# Editing a minibinder against a Methanosarcina PKD domain-containing protein

Target, from a PKD domain-containing protein of Methanosarcina: MIKNAAGSNTKTIKNYITVNAAPTKPVAAFSAKPASGKVPLKVQFTDKSTGSPISWKWSFGDGRYSTVKNPAHTYSKAGKYTVSLTVKNAKGSNTKTMAGYITVSKK

Starting minibinder, 82 residues: SFPEENYKNFSAEQLRAFFRIRREDYANGEIFRDAEDFYRFLLKLRDHVRENIPRSESEELLREIDETLRELAEEIRRERAQ

Predicted structure:
Amino acid sequence: MIKNAAGSNTKTIKNYITVNAAPTKPVAAFSAKPASGKVPLKVQFTDKSTGSPISWKWSFGDGRYSTVKNPAHTYSKAGKYTVSLTVKNAKGSNTKTMAGYITVSKK
Amino acid sequence: SFPEENYKNFSAEQLRAFFRIRREDYANGEIFRDAEDFYRFLLKLRDHVRENIPRSESEELLREIDETLRELAEEIRRERAQ
């Protein structure tokens, strides 16, 4: 019963998912909306990572950082910004880097 | 400050892993500005664990957090005495 429920229809029932199978390290993934615009540009980043991460570290490419899972960040200067997300769980970490992901233009 | 929203639905196992990850971050000079910053984070984490995780599942984690808080308190006291 429990393994069947964890395996087929109940991915959201965390208490019944076997914890004896060691999870793998997470796989970092994210999206941004909008990815371009004029200064000042407020961007909503959304975590799309798999592997049940429990730690998020964002680099926005402008020297600023966040540990929020789904941060909003405002770019105050024109430029192209490389964004990275590092996620961790008990088994390891993974980083996704998107070079020049955000394009911010002058007004 | 560190958003409670990231961990509010974590299991006891996930909270234990999260605590250990943040302790390693502190040891490596990452995320936290100083011992007092990490101390304040741990107070919030401890309150969350006490309020949301059954004692039978959290007793060991709470002991680890409390030990770390004691070590930080000594570090903060020494820093202020300088």

The site comprised the target's strand residues I54, S55, W56, K57, K88 and N89 and loop residues Y65, T67, V68, K69 and A90. The binder met it with its opening loop, its first helix and the loop after that helix. All structures and outcomes here were computed rather than measured, so every effect on binding is a prediction.

## 1. F18->Y

The edit F18->Y, in the binder's first helix, was predicted to impair binding relative to the starting design. F18 had rested against target I54, whereas tyrosine only grazed it. The added hydroxyl may have been hard to accommodate beside this nonpolar side chain, and F18 was kept.

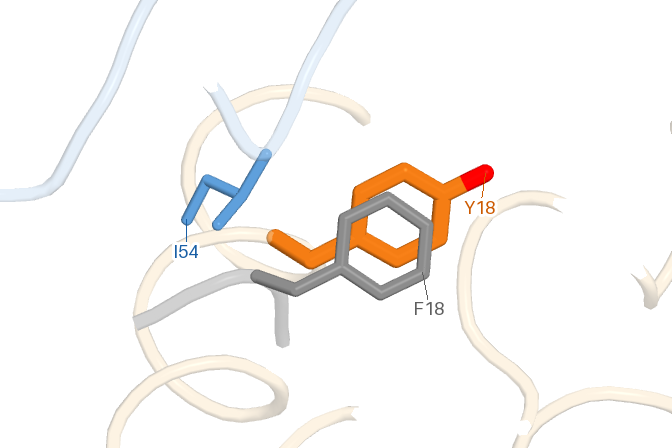
F18->Y beside target I54, with the old side chain in gray, the new one in orange and target residues in blue. Dashes in these pictures mark polar contacts in a single prediction; the discussion ignores those that don't recur across predictions.

## 2. I21->F

With I21->F, in the same helix, computed binding went down. Binder I21 had lain against target I54, K88 and N89, but the phenylalanine design could not be placed reliably on the target. A rigid ring may have been too bulky for the space that isoleucine filled, and the edit was dropped.

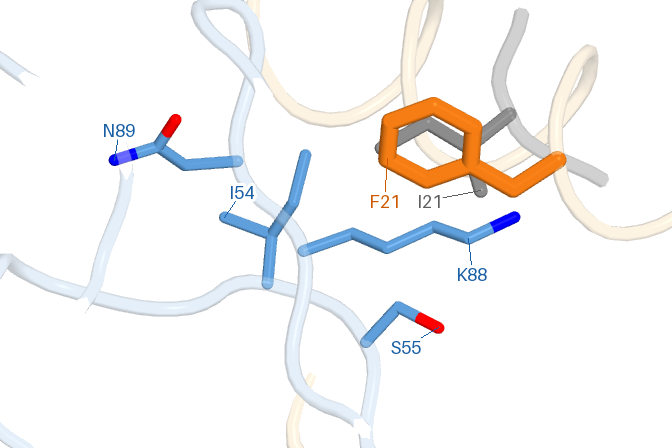
I21->F with target I54, S55, K88 and N89.

## 3. R22->D/I31->Q

The design carrying R22->D/I31->Q was predicted to bind far worse. In the binder, helix residue R22 had hydrogen-bonded to target S55, and loop residue I31 had contacted target K57 and T67. The new binding arrangement was uncertain. The charge reversal, the loss of a hydrophobic side chain or both could have been responsible, and neither edit was retained.

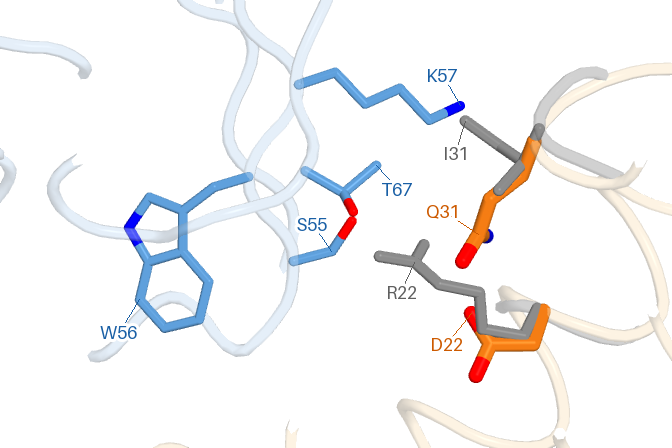
R22->D/I31->Q laid onto the earlier design's pose, with target S55, W56, K57 and T67.

## 4. E13->L/I21->P

Together, the first-helix edits E13->L/I21->P were predicted to be strongly deleterious and were discarded. Binder E13 had made no lasting contact, while I21 had touched target I54, K88 and N89. No dependable pose emerged. Proline lacks the backbone NH that a helix needs, making it the likelier cause, although the pair did not isolate it.

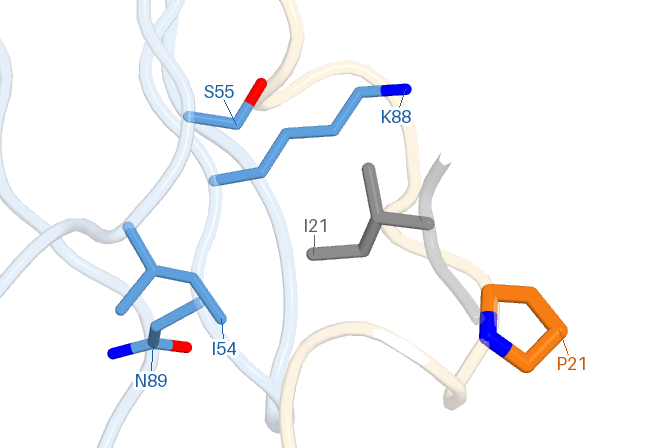
I21->P superimposed on the earlier pose, near target I54, S55, K88 and N89.

## 5. F10->Y/D25->L

Computed binding fell sharply with F10->Y/D25->L. The binder's loop residue F10 had covered target I54 and W56, and its helix residue D25 had formed salt bridges with target K57 and K88. The edits added a hydroxyl at a nonpolar contact and removed a complementary charge. Either might have mattered, but the new pose was too uncertain to tell, and both were dropped.

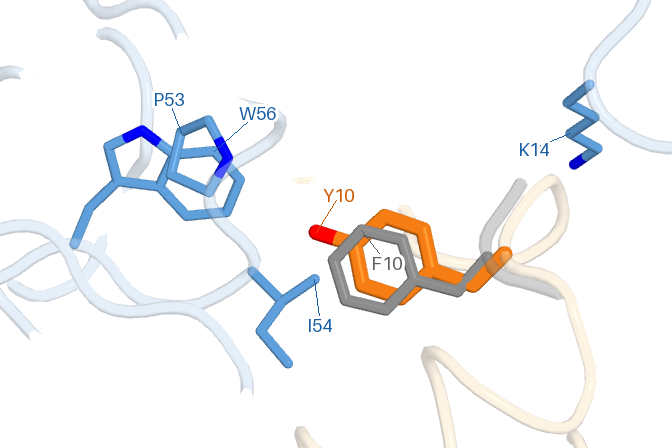
F10->Y overlaid on the earlier pose, with target K14, P53, I54 and W56.

## 6. I31->L

The loop edit I31->L was predicted to be neutral. Leucine lay against target K57 and T67, as isoleucine had. The two side chains share their size and hydrophobicity, so the site apparently tolerated a shift in branching. With nothing gained, I31 stayed.

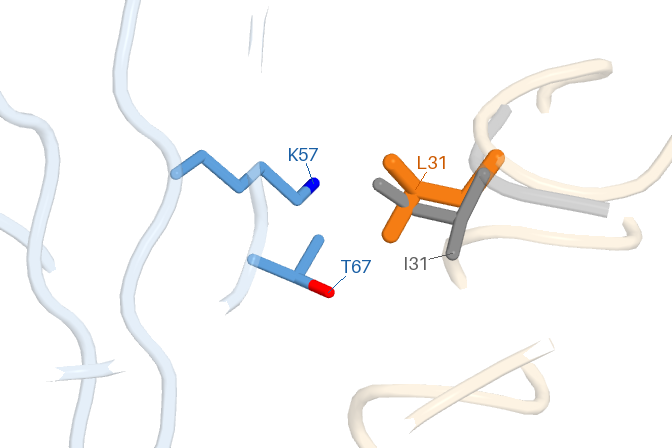
I31->L beside target K57 and T67.

## 7. F10->W

Computed binding was about the same after F10->W. Tryptophan preserved this loop position's contacts with target I54 and W56. The patch seemed to accept a larger aromatic ring without rewarding it, and the binder kept F10.

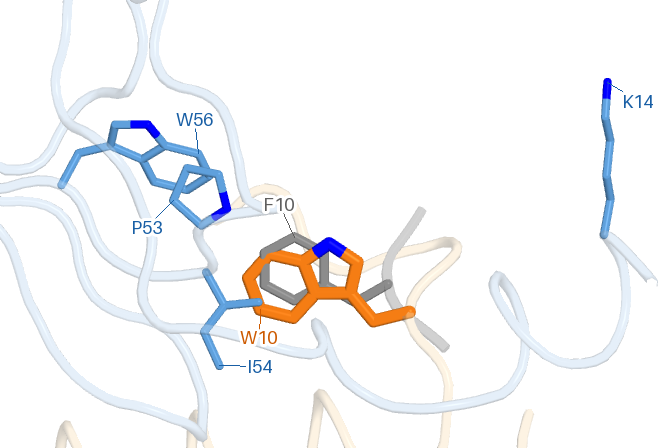
F10->W with target K14, P53, I54 and W56.

## 8. N6->M/E13->Q

The pair N6->M/E13->Q left predicted binding essentially unchanged. In the binder's opening loop, N6 had touched target W56 and V68 and hydrogen-bonded to the backbone of T67 and K69. Methionine retained only the W56 contact, and binder position 13 stayed uninvolved. Nonpolar contact may have offset the lost hydrogen bonds. Neither edit was carried forward.

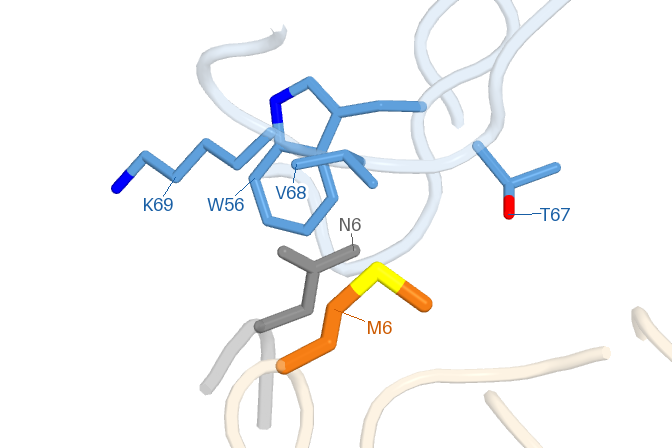
N6->M with target W56, T67, V68 and K69.

## 9. S11->T/R22->W

The edits S11->T/R22->W were predicted to impair binding severely and were set aside. Binder S11, in the opening loop, had no regular partner, whereas R22 had hydrogen-bonded to target S55. The new design could not be positioned with confidence. Crowding by the large indole ring was plausible, though an effect of T11 could not be excluded.

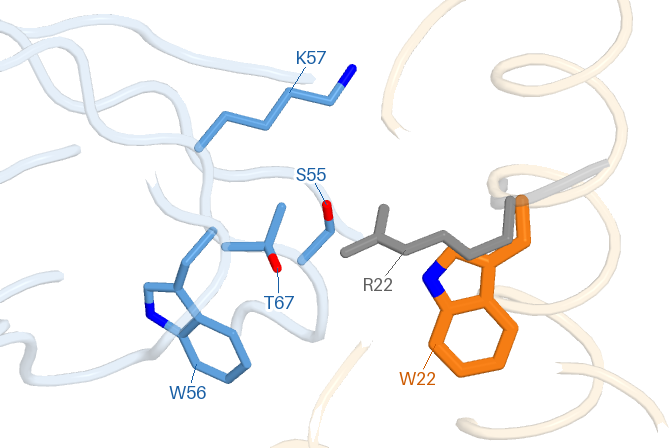
R22->W laid onto the earlier pose, beside target S55, W56, K57 and T67.

## 10. F2->H

The edit F2->H, near the binder's N terminus, was predicted to improve binding. F2 had rested on target T67, and histidine only brushed it, so the contacts did not explain the gain. A smaller, more polar ring may have suited the surroundings of this threonine. The H2 design became the best design so far.

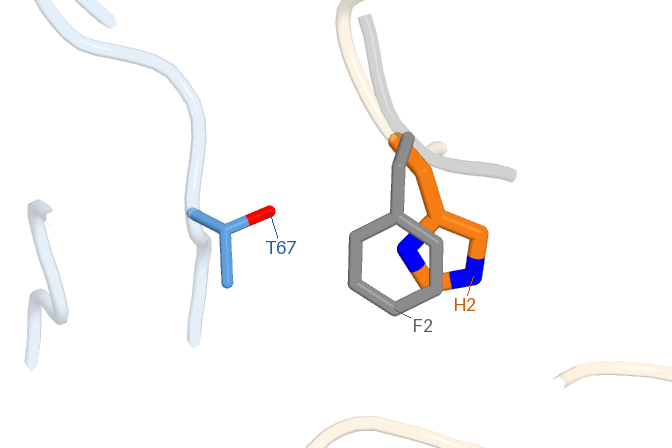
F2->H beside target T67.

## 11. E30->Y

Adding E30->Y to the H2 design lowered computed binding. E30, in the loop after the binder's first helix, had formed a salt bridge with target K57, which tyrosine scarcely reached. Losing the charge pair probably accounted for the decline, and E30 was retained.

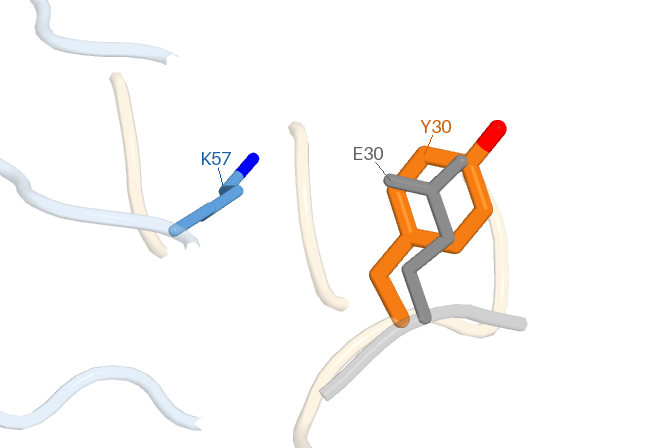
E30->Y beside target K57.

## 12. E75->L

The design with E75->L was predicted to bind about as well as the best design so far. Position 75 lay in the binder's third helix, where neither side chain engaged the target. The lost charge was presumably too remote to matter, and the edit was not kept.

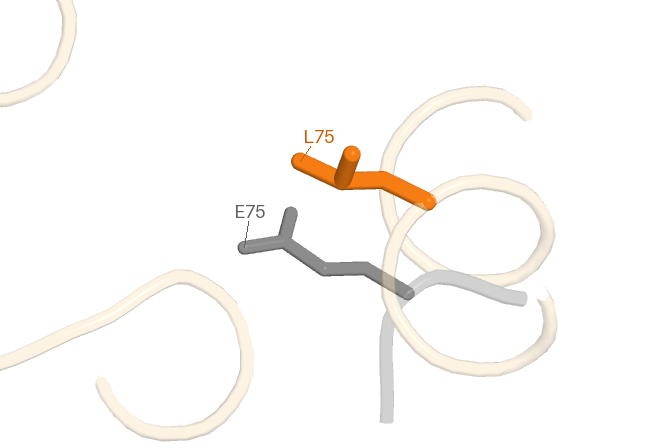
E75->L, with no target residue close enough to draw.

## 13. A27->L/E75->L

Combining A27->L/E75->L was predicted to be neutral. Neither position, in the binder's first and third helices respectively, held a target contact before or after. Hydrophobic surface without a partner appeared to offer nothing, and the H2 design stood.

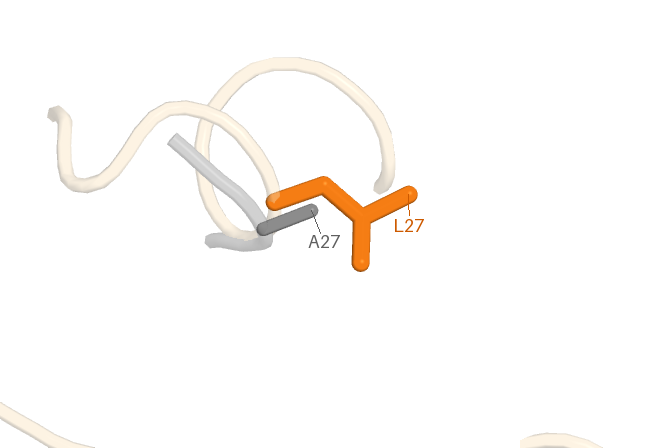
A27->L, with no target residue near enough to show.

## 14. R22->H

On its own, R22->H was predicted to be deleterious. The hydrogen bond from the binder's first helix to target S55 gave way to a marginal contact. Binder N6 gained contact with target V68, evidently without compensating. Histidine may have placed a rigid polar ring where it found no good partner, and it was rejected.

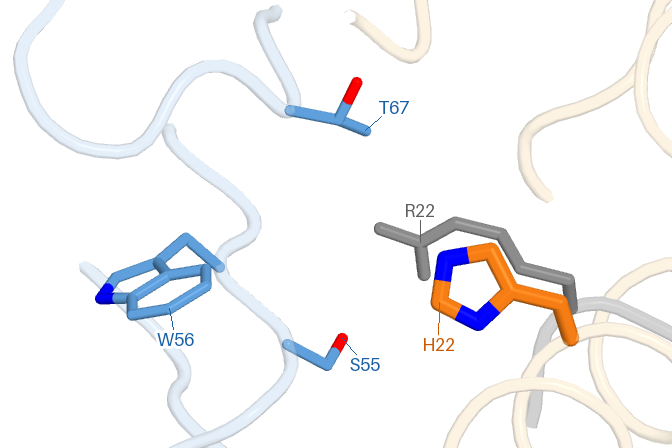
R22->H with target S55, W56 and T67.

## 15. I31->F

With I31->F, the binder was predicted to bind far worse. Phenylalanine still met target K57 and T67, so lost contacts did not explain the result. Since leucine had been tolerated in this loop, the larger, flatter ring probably fitted poorly. I31 remained.

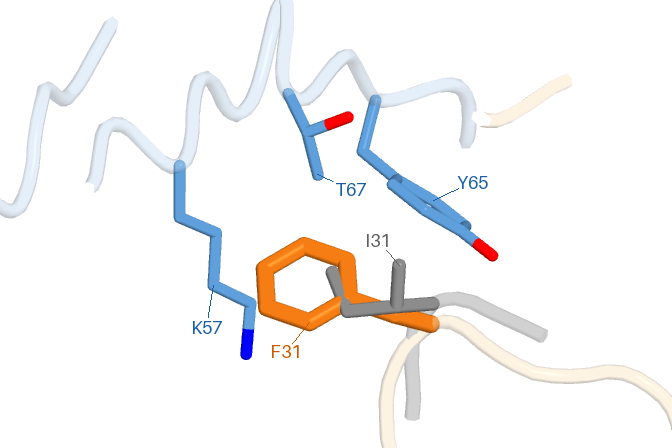
I31->F with target K57, Y65 and T67.

## 16. F41->M

The edit F41->M made little difference to computed binding. Neither residue at this position in the binder's second helix made a persistent target contact. Flexible, nonpolar methionine seemed an adequate substitute within the binder, but this design did not replace the best design so far.

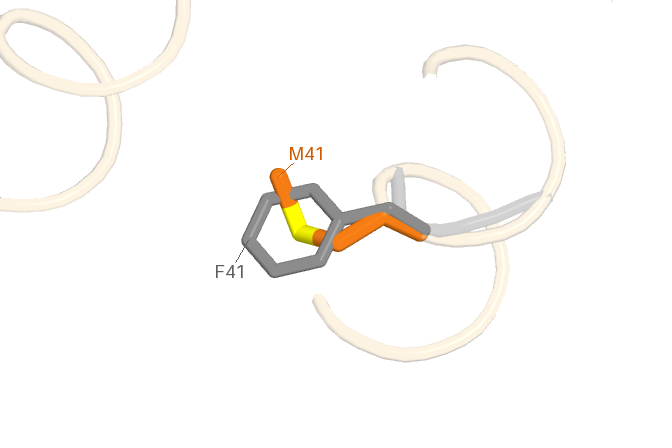
F41->M, with the old binder laid onto the new pose and no target residue close enough to draw.

## 17. N6->F/I21->E

Predicted binding dropped steeply with N6->F/I21->E. In the best design so far, binder N6 touched target W56 and hydrogen-bonded to the T67 backbone, while binder I21 contacted target I54 and K88. The edited design had no trustworthy pose. Burying a charge beside I54 could have been costly despite the nearby lysine, as could fitting a ring at position 6. Both edits were discarded.

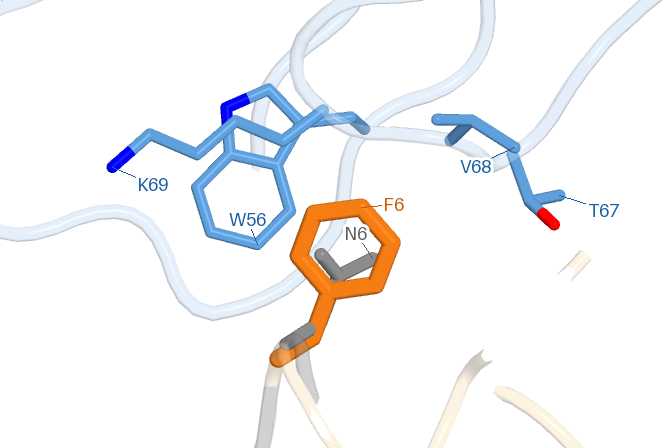
N6->F superimposed on the earlier pose, with target W56, T67, V68 and K69.

## 18. R22->L/F41->M

Computed binding rose sharply with R22->L/F41->M, and this became the best design so far. The hydrogen bond from binder position 22 to target S55 disappeared, and neither new side chain consistently touched the target. Elsewhere, binder H2 settled against target T67.

Because F41->M alone had been neutral in the same background, the gain pointed to R22->L, possibly in cooperation with M41. The contacts did not fully explain it. Leucine favors helices and may have helped neighboring residues seat themselves in a way that charged or aromatic side chains did not.

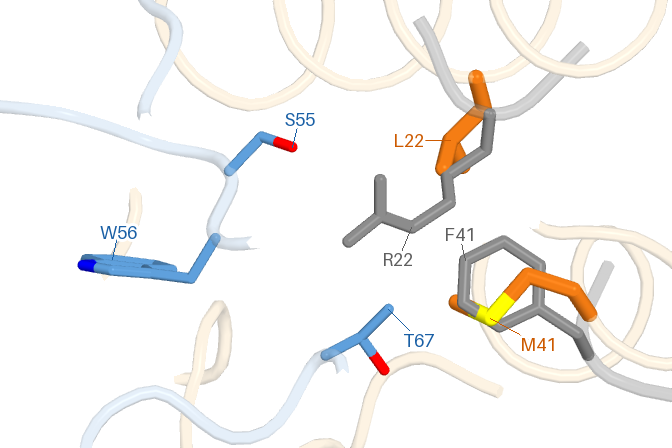
R22->L/F41->M with target S55, W56 and T67.

## 19. I31->A

Made in the design carrying H2, L22 and M41, I31->A was predicted to be strongly deleterious. Binder I31 had lain against target K57 and T67, with a backbone hydrogen bond to target Y65. Alanine kept none of these contacts, suggesting that a larger side chain was needed to hold the loop in place. The edit was dropped.

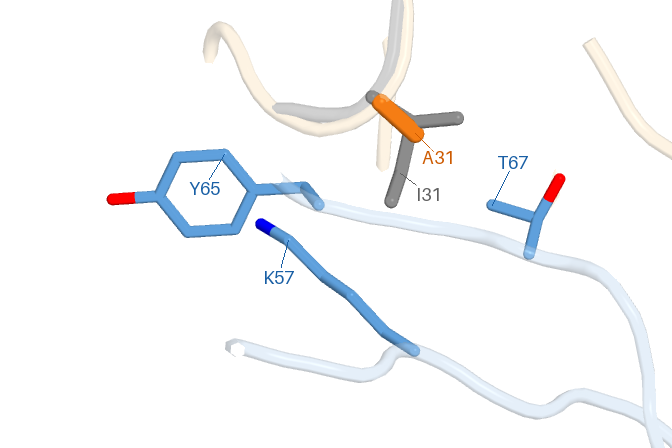
I31->A with target K57, Y65 and T67.

## The final design

The best design overall was design 18, which carried F2->H/R22->L/F41->M and was predicted to bind far better than the start. Its interface was modeled with confidence.

Final sequence: SHPEENYKNFSAEQLRAFFRILREDYANGEIFRDAEDFYRMLLKLRDHVRENIPRSESEELLREIDETLRELAEEIRRERAQ

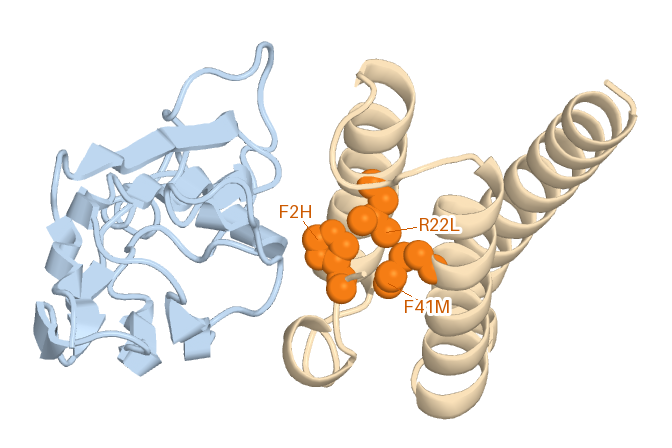
The final complex, with the target in pale blue, the binder in pale orange and the side chains changed by F2->H/R22->L/F41->M as orange spheres.

## What this target wants from a binder

The predictions favored nonpolar cover for target I54 and W56. On the binder, that meant phenylalanine or tryptophan at position 10, phenylalanine at 18 and isoleucine at 21, with Q14 also touching I54 and A17 meeting target A90. Against target K57 and T67, they favored a medium-sized aliphatic residue at binder position 31, either isoleucine or leucine.

Around these contacts, the binder's S1, H2, P3 and N6 lined the target loop from T67 to K69, with histidine preferred to phenylalanine at position 2. Acidic residues appeared to suit the target's lysines, although only the salt bridge from binder D25 to target K88 persisted in the final model, and D25 was never edited alone. At binder position 22, leucine was favored in the presence of M41, even at the cost of a hydrogen bond.

The predictions argued against tyrosine at binder position 18 or 30, phenylalanine at 21, histidine at 22, and alanine or phenylalanine at 31. Paired edits also cast doubt on proline or glutamate at 21 and on aspartate or tryptophan at 22. Adding leucine at positions 27 and 75 brought no predicted benefit.